The target is bovine nuclear factor of activated T-cells, cytoplasmic 1 (NFATC1).

Target sequence: PSLPALDWQLPSHSGPYELRIEVQPKSHHRAHYETEGSRGAVKASAGGHPSVQLHGYVESEPLTLQLFIGTADDRLLRPHAFYQVHRITGKTVSTASHEAVVCSTKVLEIPLLPENNMRATIDCAGILKLRNSDIELRKGETDIGRKNTRVRLVFRVHIPQPNGRTLSLQVASNPIECSQRSA

Starting antibody Fv, with heavy (HC) and light (LC) chains each numbered sequentially: VH: QVQLQESGPGLVKPSETLSLTCTVSGGSISSYYVHWVRQAPGKGLEWLGVIYYSGDTDYNTPFTSRLTISVDTSKNQFSLKLSSVTAADTAVYYCARGYRYDWSGYFDYWGQGTLVTVSS VL: EIVLTQSPDFQSVTPKEKVTITCRASQSIGSSIHWYQQKPDQSPKLLIKYASQSFSGIPSRFSGSGSGTDFTLTINSLEAEDAATYYCHQSSSLPYTFGQGTKLEIK

Co-folded model of the target and the binder:
Amino acid sequence: PSLPALDWQLPSHSGPYELRIEVQPKSHHRAHYETEGSRGAVKASAGGHPSVQLHGYVESEPLTLQLFIGTADDRLLRPHAFYQVHRITGKTVSTASHEAVVCSTKVLEIPLLPENNMRATIDCAGILKLRNSDIELRKGETDIGRKNTRVRLVFRVHIPQPNGRTLSLQVASNPIECSQRSA
Amino acid sequence: QVQLQESGPGLVKPSETLSLTCTVSGGSISSYYVHWVRQAPGKGLEWLGVIYYSGDTDYNTPFTSRLTISVDTSKNQFSLKLSSVTAADTAVYYCARGYRYDWSGYFDYWGQGTLVTVSS
Amino acid sequence: EIVLTQSPDFQSVTPKEKVTITCRASQSIGSSIHWYQQKPDQSPKLLIKYASQSFSGIPSRFSGSGSGTDFTLTINSLEAEDAATYYCHQSSSLPYTFGQGTKLEIK
């Protein structure tokens, strides 16, 4: 219970540490419904895949990079109500990952390894569009999900400190348009 | 003390499914990942895939359509099924342990291996 | 897929000699390489992790070095029980791969 909620605002840098997206995703990725085939992993503009690096970390222990799908049109970053991350596997994926669920939000866990200079290639992440029947609107939200099609990839890392506390960093990608046809 | 032990039939007919179990004793299952590696007679080591404590898997490319790795956490048992086998699948099959916290970077404990022969 | 090429494939060596085995990766893998020893009819045994870190209980005559694409396992003052096949293994990206192996014999 010591980790920040996914809707808490966290900095991308603190002290010697900075979590940075080194290669941004393309501005468009057509998401899929659960009943459709996967549309593959999110790609970068110049080809390849996004990459994320934690700078300033000099310890020898691996860390876990978290990835979830967040809002793009709000000043406050929060988990997107209508899209969730989807784990991609197969011959084109070289990055290990596994899924977890945090308060109804799917989170993809990805290694940050000191031997790889704390840099991860995000070739294991797709975007799933939730069906309207699977969506719980927060109190006060309007049902505009069919028009709310822009997301950001949101990355977090939690760095154990010598004093037993945990330092948490977050960075969000450029917006991604996930234009799925209105049902 | 962590110990891994493979078990299963030593002879499997072509086109059938190879089925093996890896029983793990010692340690907490939530602390490690289990890999399957095989070695054809006289040949080198070939990584087949991994299962995470979450139940998620990753498979080596040639095996994605034929291989299923699963876990029964209540029994500390891992299973491997390889369908549609041929003589090329004859090998010693190993299960091996990687640590969750090292993201399975290396395999510190290996089972003794079990030879599976695919023959009519 | 990352290919690991070991050299030599086979070496006959005299006890007390220094033995060097190399492993070359087809693309950079940082230090995400590990070395195993396999004696006949036995399971592989971890010797070196992350290029240069000796695993617990491994004799000090075994050492590793390298980063990027070129890696070396060194056995200083070879002993008779070191006759075995040695494998390098990368964990930088899926699928994980092994080198083809290097067989050492005493003589």

All structures and binding outcomes here are computed, not measured.

## Round 1: HC D56S, LC Y50R

HC D56 rests against target R87 and H98 and hydrogen-bonds to the E99 backbone, while LC Y50 lies against target E115. One would expect the variant with HC D56S and LC Y50R to bind more weakly than the starting design, which remains the current lead. No reliable pose emerges. Serine may be too short to replace the aspartate's contacts, but either swap could be responsible.

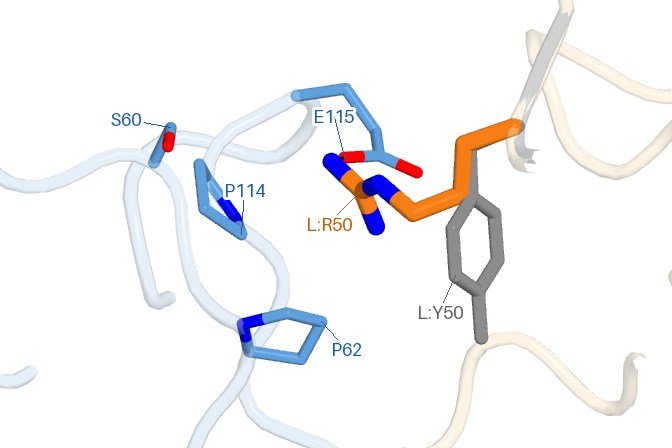
LC Y50R near target S60, P62, P114 and E115, with the old binder overlaid on the new pose (old side chain gray, new orange, target blue). Only one of the repeated predictions is pictured each time, with dashes for its possible hydrogen bonds; the discussion ignores those that don't recur across predictions.

## Round 2: HC D56S, HC S104T

HC D56S is now paired with HC S104T, which adds a methyl group to a CDR-H3 residue lacking steady target contact. The predicted effect is to reduce binding sharply relative to the current lead. The binder cannot be placed with confidence, possibly because it has lost a negative charge beside target R87.

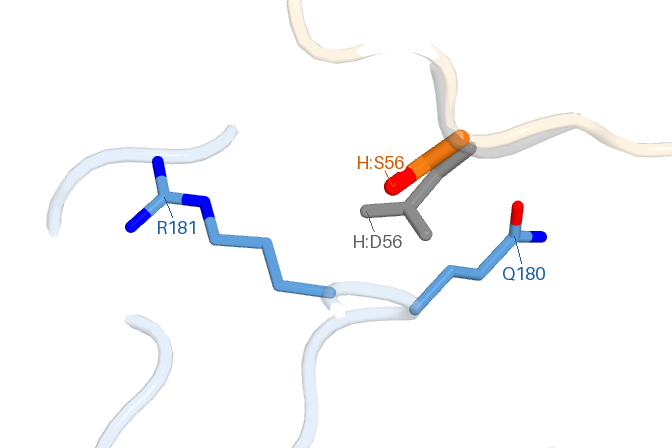
HC D56S near target Q180 and R181, with the old binder overlaid on the new pose.

## Round 3: HC Y53F, HC D56S

HC Y53F removes the hydroxyl from a ring that leans on target H98, while HC D56S alters another neighbor of that histidine. This binder is predicted to underperform the current lead by a wide margin. Its pose is uncertain, and the hydroxyl's contribution cannot be separated from the aspartate's.

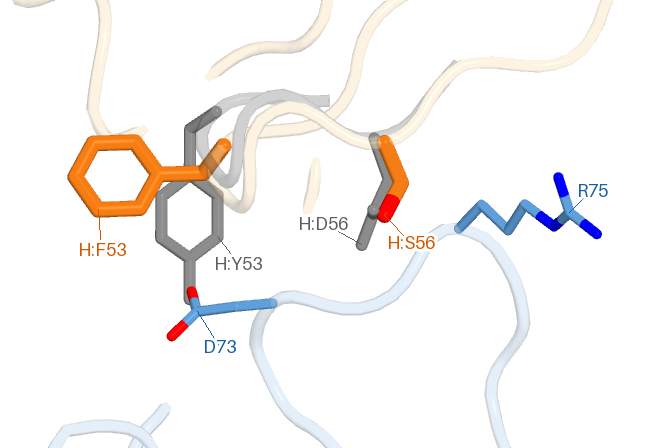
HC D56S and Y53F near target D73 and R75, with the old binder overlaid on the new pose.

## Round 4: HC G105A, LC S91Y

HC G105A and LC S91Y enlarge residues in CDR-H3 and CDR-L3, neither of which steadily touches the target. By the model's reckoning, the variant is a stronger binder than the current lead, and both swaps are carried forward.

LC Y91 lies against target L113 and E115 and hydrogen-bonds to the latter, while HC W103 gains contact with target S97. Tyrosine plausibly suits this patch by offering a ring to the leucine and a hydroxyl to the carboxylate. HC A105 makes no steady contact, though it may contribute by stiffening its loop.

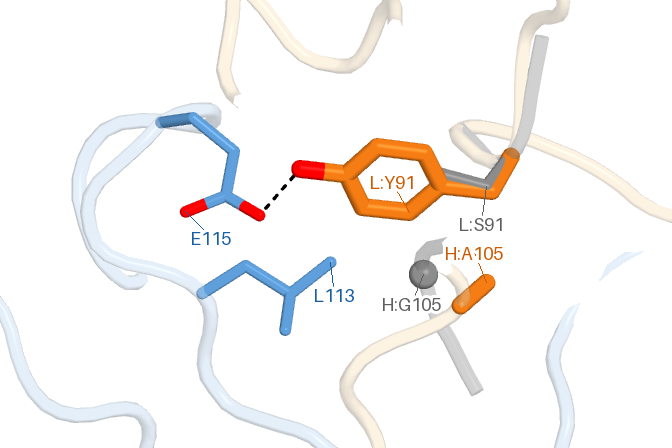
LC S91Y and HC G105A with target L113 and E115.

## Round 5: HC D56S, HC A105G, LC Y91W

LC Y91W replaces the tyrosine at target L113 and E115, alongside HC D56S and the reversion HC A105G. The modelled complex is likely much looser than with the current lead. No dependable pose is found. Tryptophan is bulkier and lacks the hydroxyl, but the accompanying swaps obscure its effect.

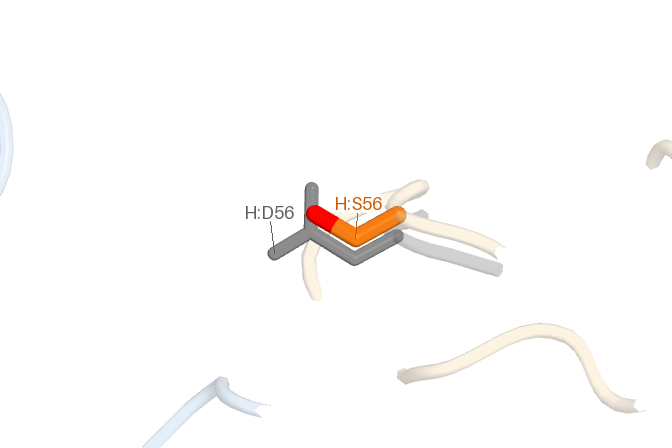
HC D56S, with the old binder overlaid on the new pose and no target residue close enough to draw.

## Round 6: HC D56S, HC A105G

HC D56S, beside target R87 and H98, and HC A105G, without steady contact, now leave LC Y91 intact. One would expect this variant to bind far more weakly than the current lead. The pose is again unresolved, so keeping the tyrosine appears insufficient to offset this pair.

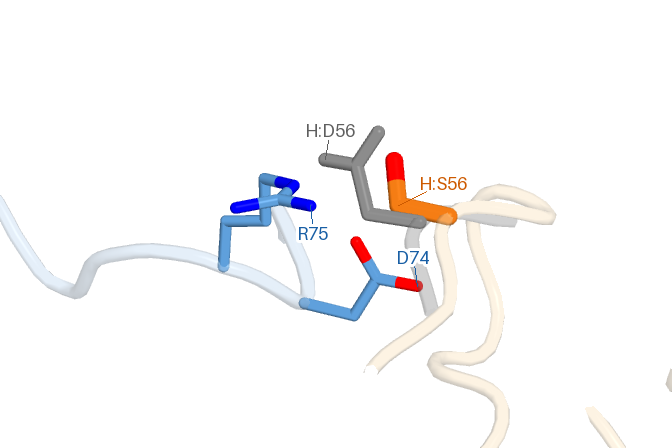
HC D56S near target D74 and R75, with the old binder overlaid on the new pose.

## Round 7: HC T61D, HC A105G, LC Y91S

HC T61D puts an acid at a framework position that grazes target K91, while HC A105G and LC Y91S undo round 4. The computed effect is a large reduction in binding relative to the current lead. Without a trustworthy pose, there is no evidence of a salt bridge to target K91. Losing the tyrosine's contacts probably explains part of the decline.

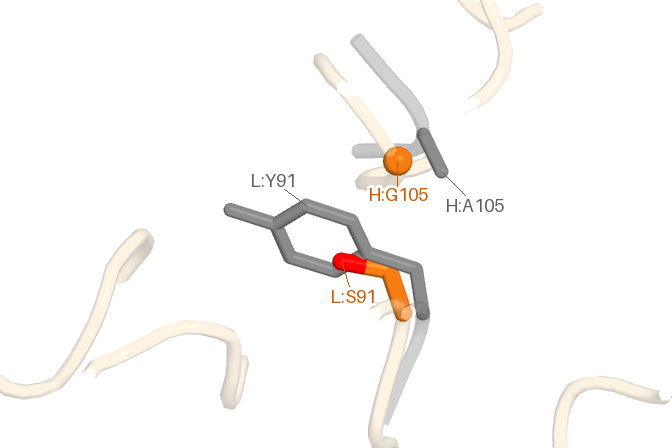
LC Y91S and HC A105G, with the old binder overlaid on the new pose and no target residue close enough to draw.

## Round 8: HC D56S, HC A105G, LC Y91H

LC Y91H offers target L113 and E115 a smaller ring, together with HC D56S and HC A105G. This binder is predicted to fall far short of the current lead, and its placement is doubtful. The two HC swaps fare poorly with tryptophan, tyrosine or histidine at LC 91. Suspicion falls chiefly on HC D56S, given rounds 1 to 3, although none of these variants isolates it.

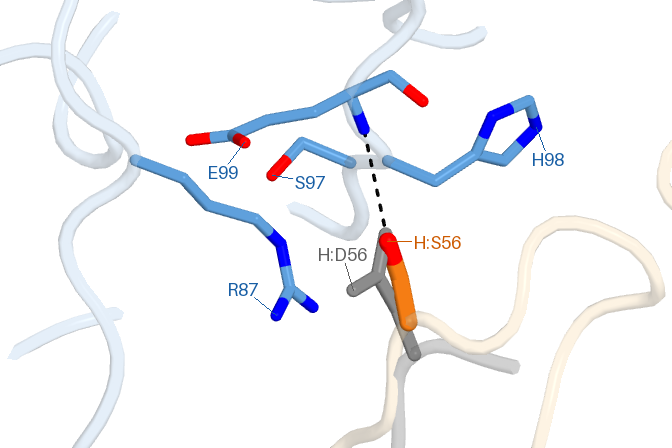
HC D56S with target R87, S97, H98 and E99.

## Round 9: HC Y101S

HC Y101S removes a CDR-H3 ring that only brushes target P62. By the model's reckoning, the variant binds more strongly than the current lead, which it replaces. The serine has no steady target partner, so contacts do not explain the gain. Shedding a bulky, little-used side chain may help the loop settle.

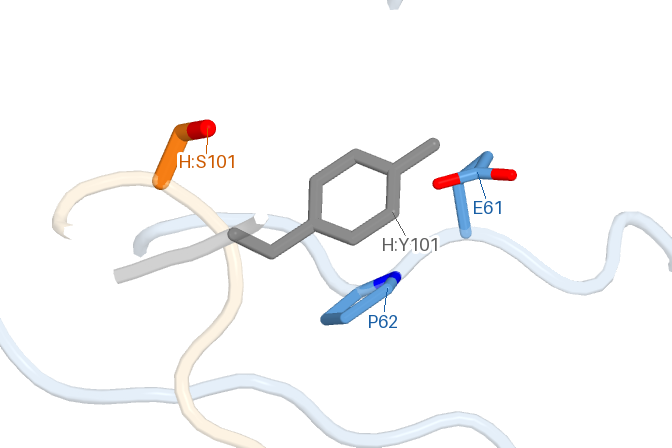
HC Y101S with target E61 and P62.

## Round 10: LC Q53K

LC Q53K adds positive charge at a CDR-L2 position with no lasting target contact. The predicted complex is likely looser than with the current lead. The lysine also finds no partner, although HC T61 now meets target K91 and HC D102 meets target P62. These contacts leave the loss unexplained.

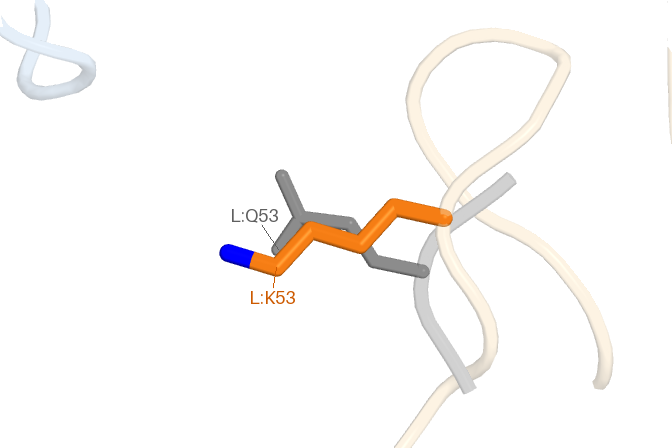
LC Q53K, with no target residue close enough to draw.

## Round 11: LC S92Y

LC S92Y enlarges a CDR-L3 serine that skims target S94 and N116. One would expect the variant to bind more weakly than the current lead. Yet the tyrosine rests on target N116, LC S93 meets target S94, and HC R100 forms a salt bridge with target E109. Added contacts evidently need not improve predicted binding, and they reveal no cause here.

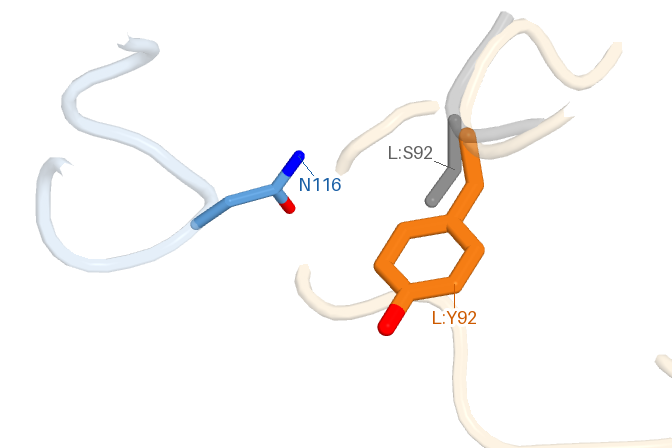
LC S92Y with target N116.

## Round 12: LC S32N

LC S32N lengthens a CDR-L1 residue that hydrogen-bonds to target N116. Its predicted effect is to reduce binding greatly relative to the current lead. The asparagine keeps that bond and reaches target E115, as does LC S31, while LC Y91 loses its packing there. The HC contacts gained in round 10 also reappear. Rearrangement around target E115 may therefore be costly in this background.

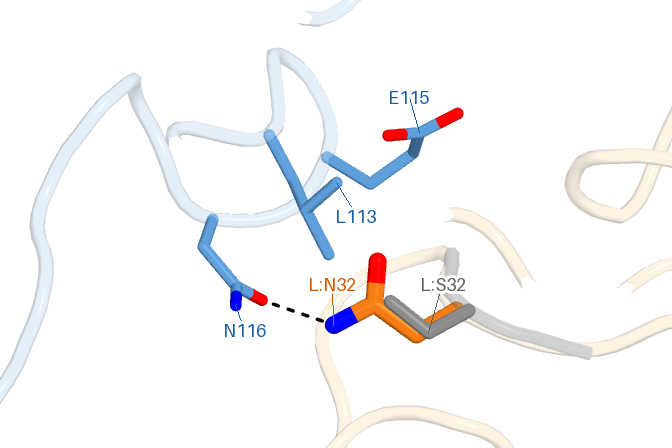
LC S32N with target L113, E115 and N116.

## Round 13: HC Y99G, HC S104R, LC Y96W

HC Y99G removes a ring with no steady contact, while HC S104R and LC Y96W replace residues that lightly touch target E115 and A96, respectively. This binder is predicted to outperform the current lead slightly, and all three swaps are kept.

HC R104 forms a salt bridge with target E115, lies against P62 and hydrogen-bonds to the S60 backbone. HC G99 remains without steady contact, LC W96 still only grazes target A96, and HC T61 settles against target K91. Arginine's reach and charge offer the most visible explanation, but the swaps are not tested separately.

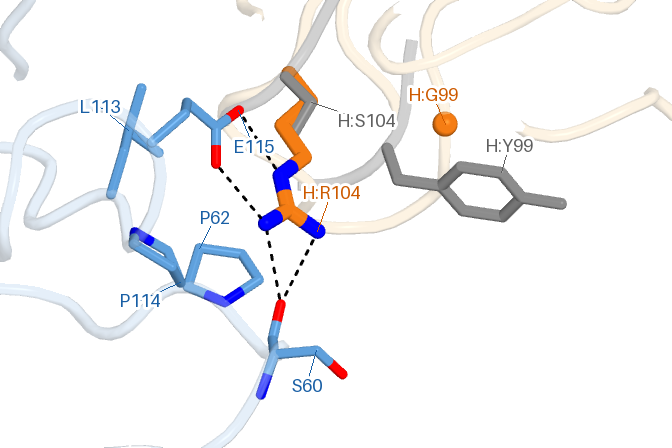
HC S104R and Y99G with target S60, P62, L113, P114 and E115.

## Round 14: LC L94Y

LC L94Y replaces a CDR-L3 leucine that nestles against target S94 and A96 and shares a backbone-to-backbone hydrogen bond with S94. The modelled complex is likely far looser than with the current lead. No convincing pose remains, suggesting that the larger ring cannot fit where the two backbones approach so closely.

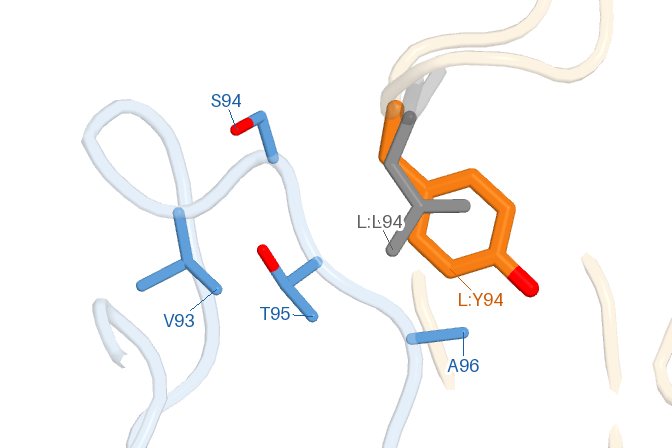
LC L94Y with target V93, S94, T95 and A96.

## Round 15: LC S32N, LC Q53K, LC S92Y

This round combines LC S32N, Q53K and S92Y. In the current lead, LC S32 grazes target E115 and N116, LC S92 grazes N116, and LC Q53 has no steady partner. By the model's reckoning, the variant is about as good a binder as the current lead, which is retained.

LC N32 hydrogen-bonds to target N116, LC Y92 rests against it, and LC K53 stays unengaged. The losses predicted for these swaps individually do not add up, perhaps because they interact or because round 13 has changed their surroundings.

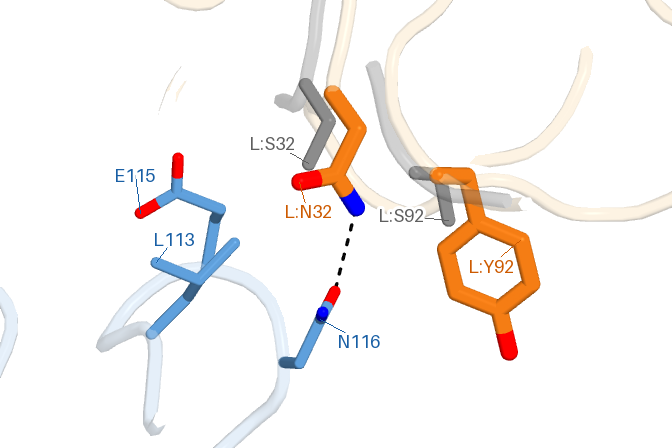
LC S32N and S92Y with target L113, E115 and N116.

## The resulting design

The best design comes from round 13 and carries HC Y99G, Y101S, S104R and G105A with LC S91Y and Y96W. It is predicted to bind far better than the starting design, through a confidently modelled interface.

Final sequence: VH: QVQLQESGPGLVKPSETLSLTCTVSGGSISSYYVHWVRQAPGKGLEWLGVIYYSGDTDYNTPFTSRLTISVDTSKNQFSLKLSSVTAADTAVYYCARGGRSDWRAYFDYWGQGTLVTVSS VL: EIVLTQSPDFQSVTPKEKVTITCRASQSIGSSIHWYQQKPDQSPKLLIKYASQSFSGIPSRFSGSGSGTDFTLTINSLEAEDAATYYCHQYSSLPWTFGQGTKLEIK

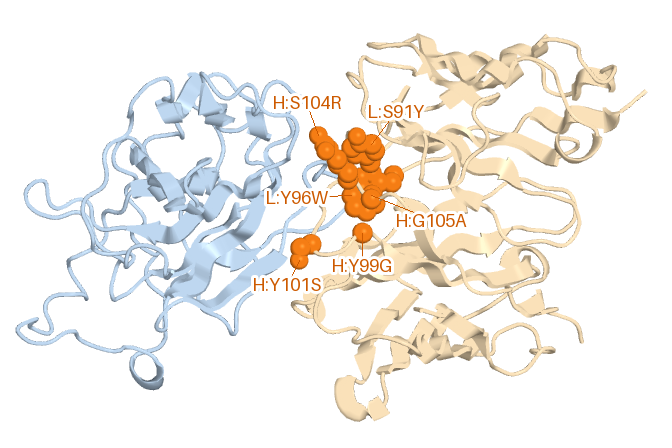
The final complex, with the target pale blue, the binder pale orange and side chains that differ from the start as orange spheres.

The predictions favor an aromatic core in which HC Y33, Y52 and Y53 surround target H98, while HC W103 hydrogen-bonds to target T64 and covers A96 to H98 and E109 to P111. Beside it, they favor acids at HC 56 and 58, facing target R87. Around target E115, the preferred designs offer tyrosine at LC 91 and arginine at HC 104, although each arrives with other swaps. Single swaps support a small serine over tyrosine at HC 101, and leucine over tyrosine at LC 94.

The predictions argue against a bulky ring at LC 94 and against serine at HC 56, which fares poorly in every combination tried. LC S32N, Q53K and S92Y bring no predicted benefit, alone or together, even where they add contacts.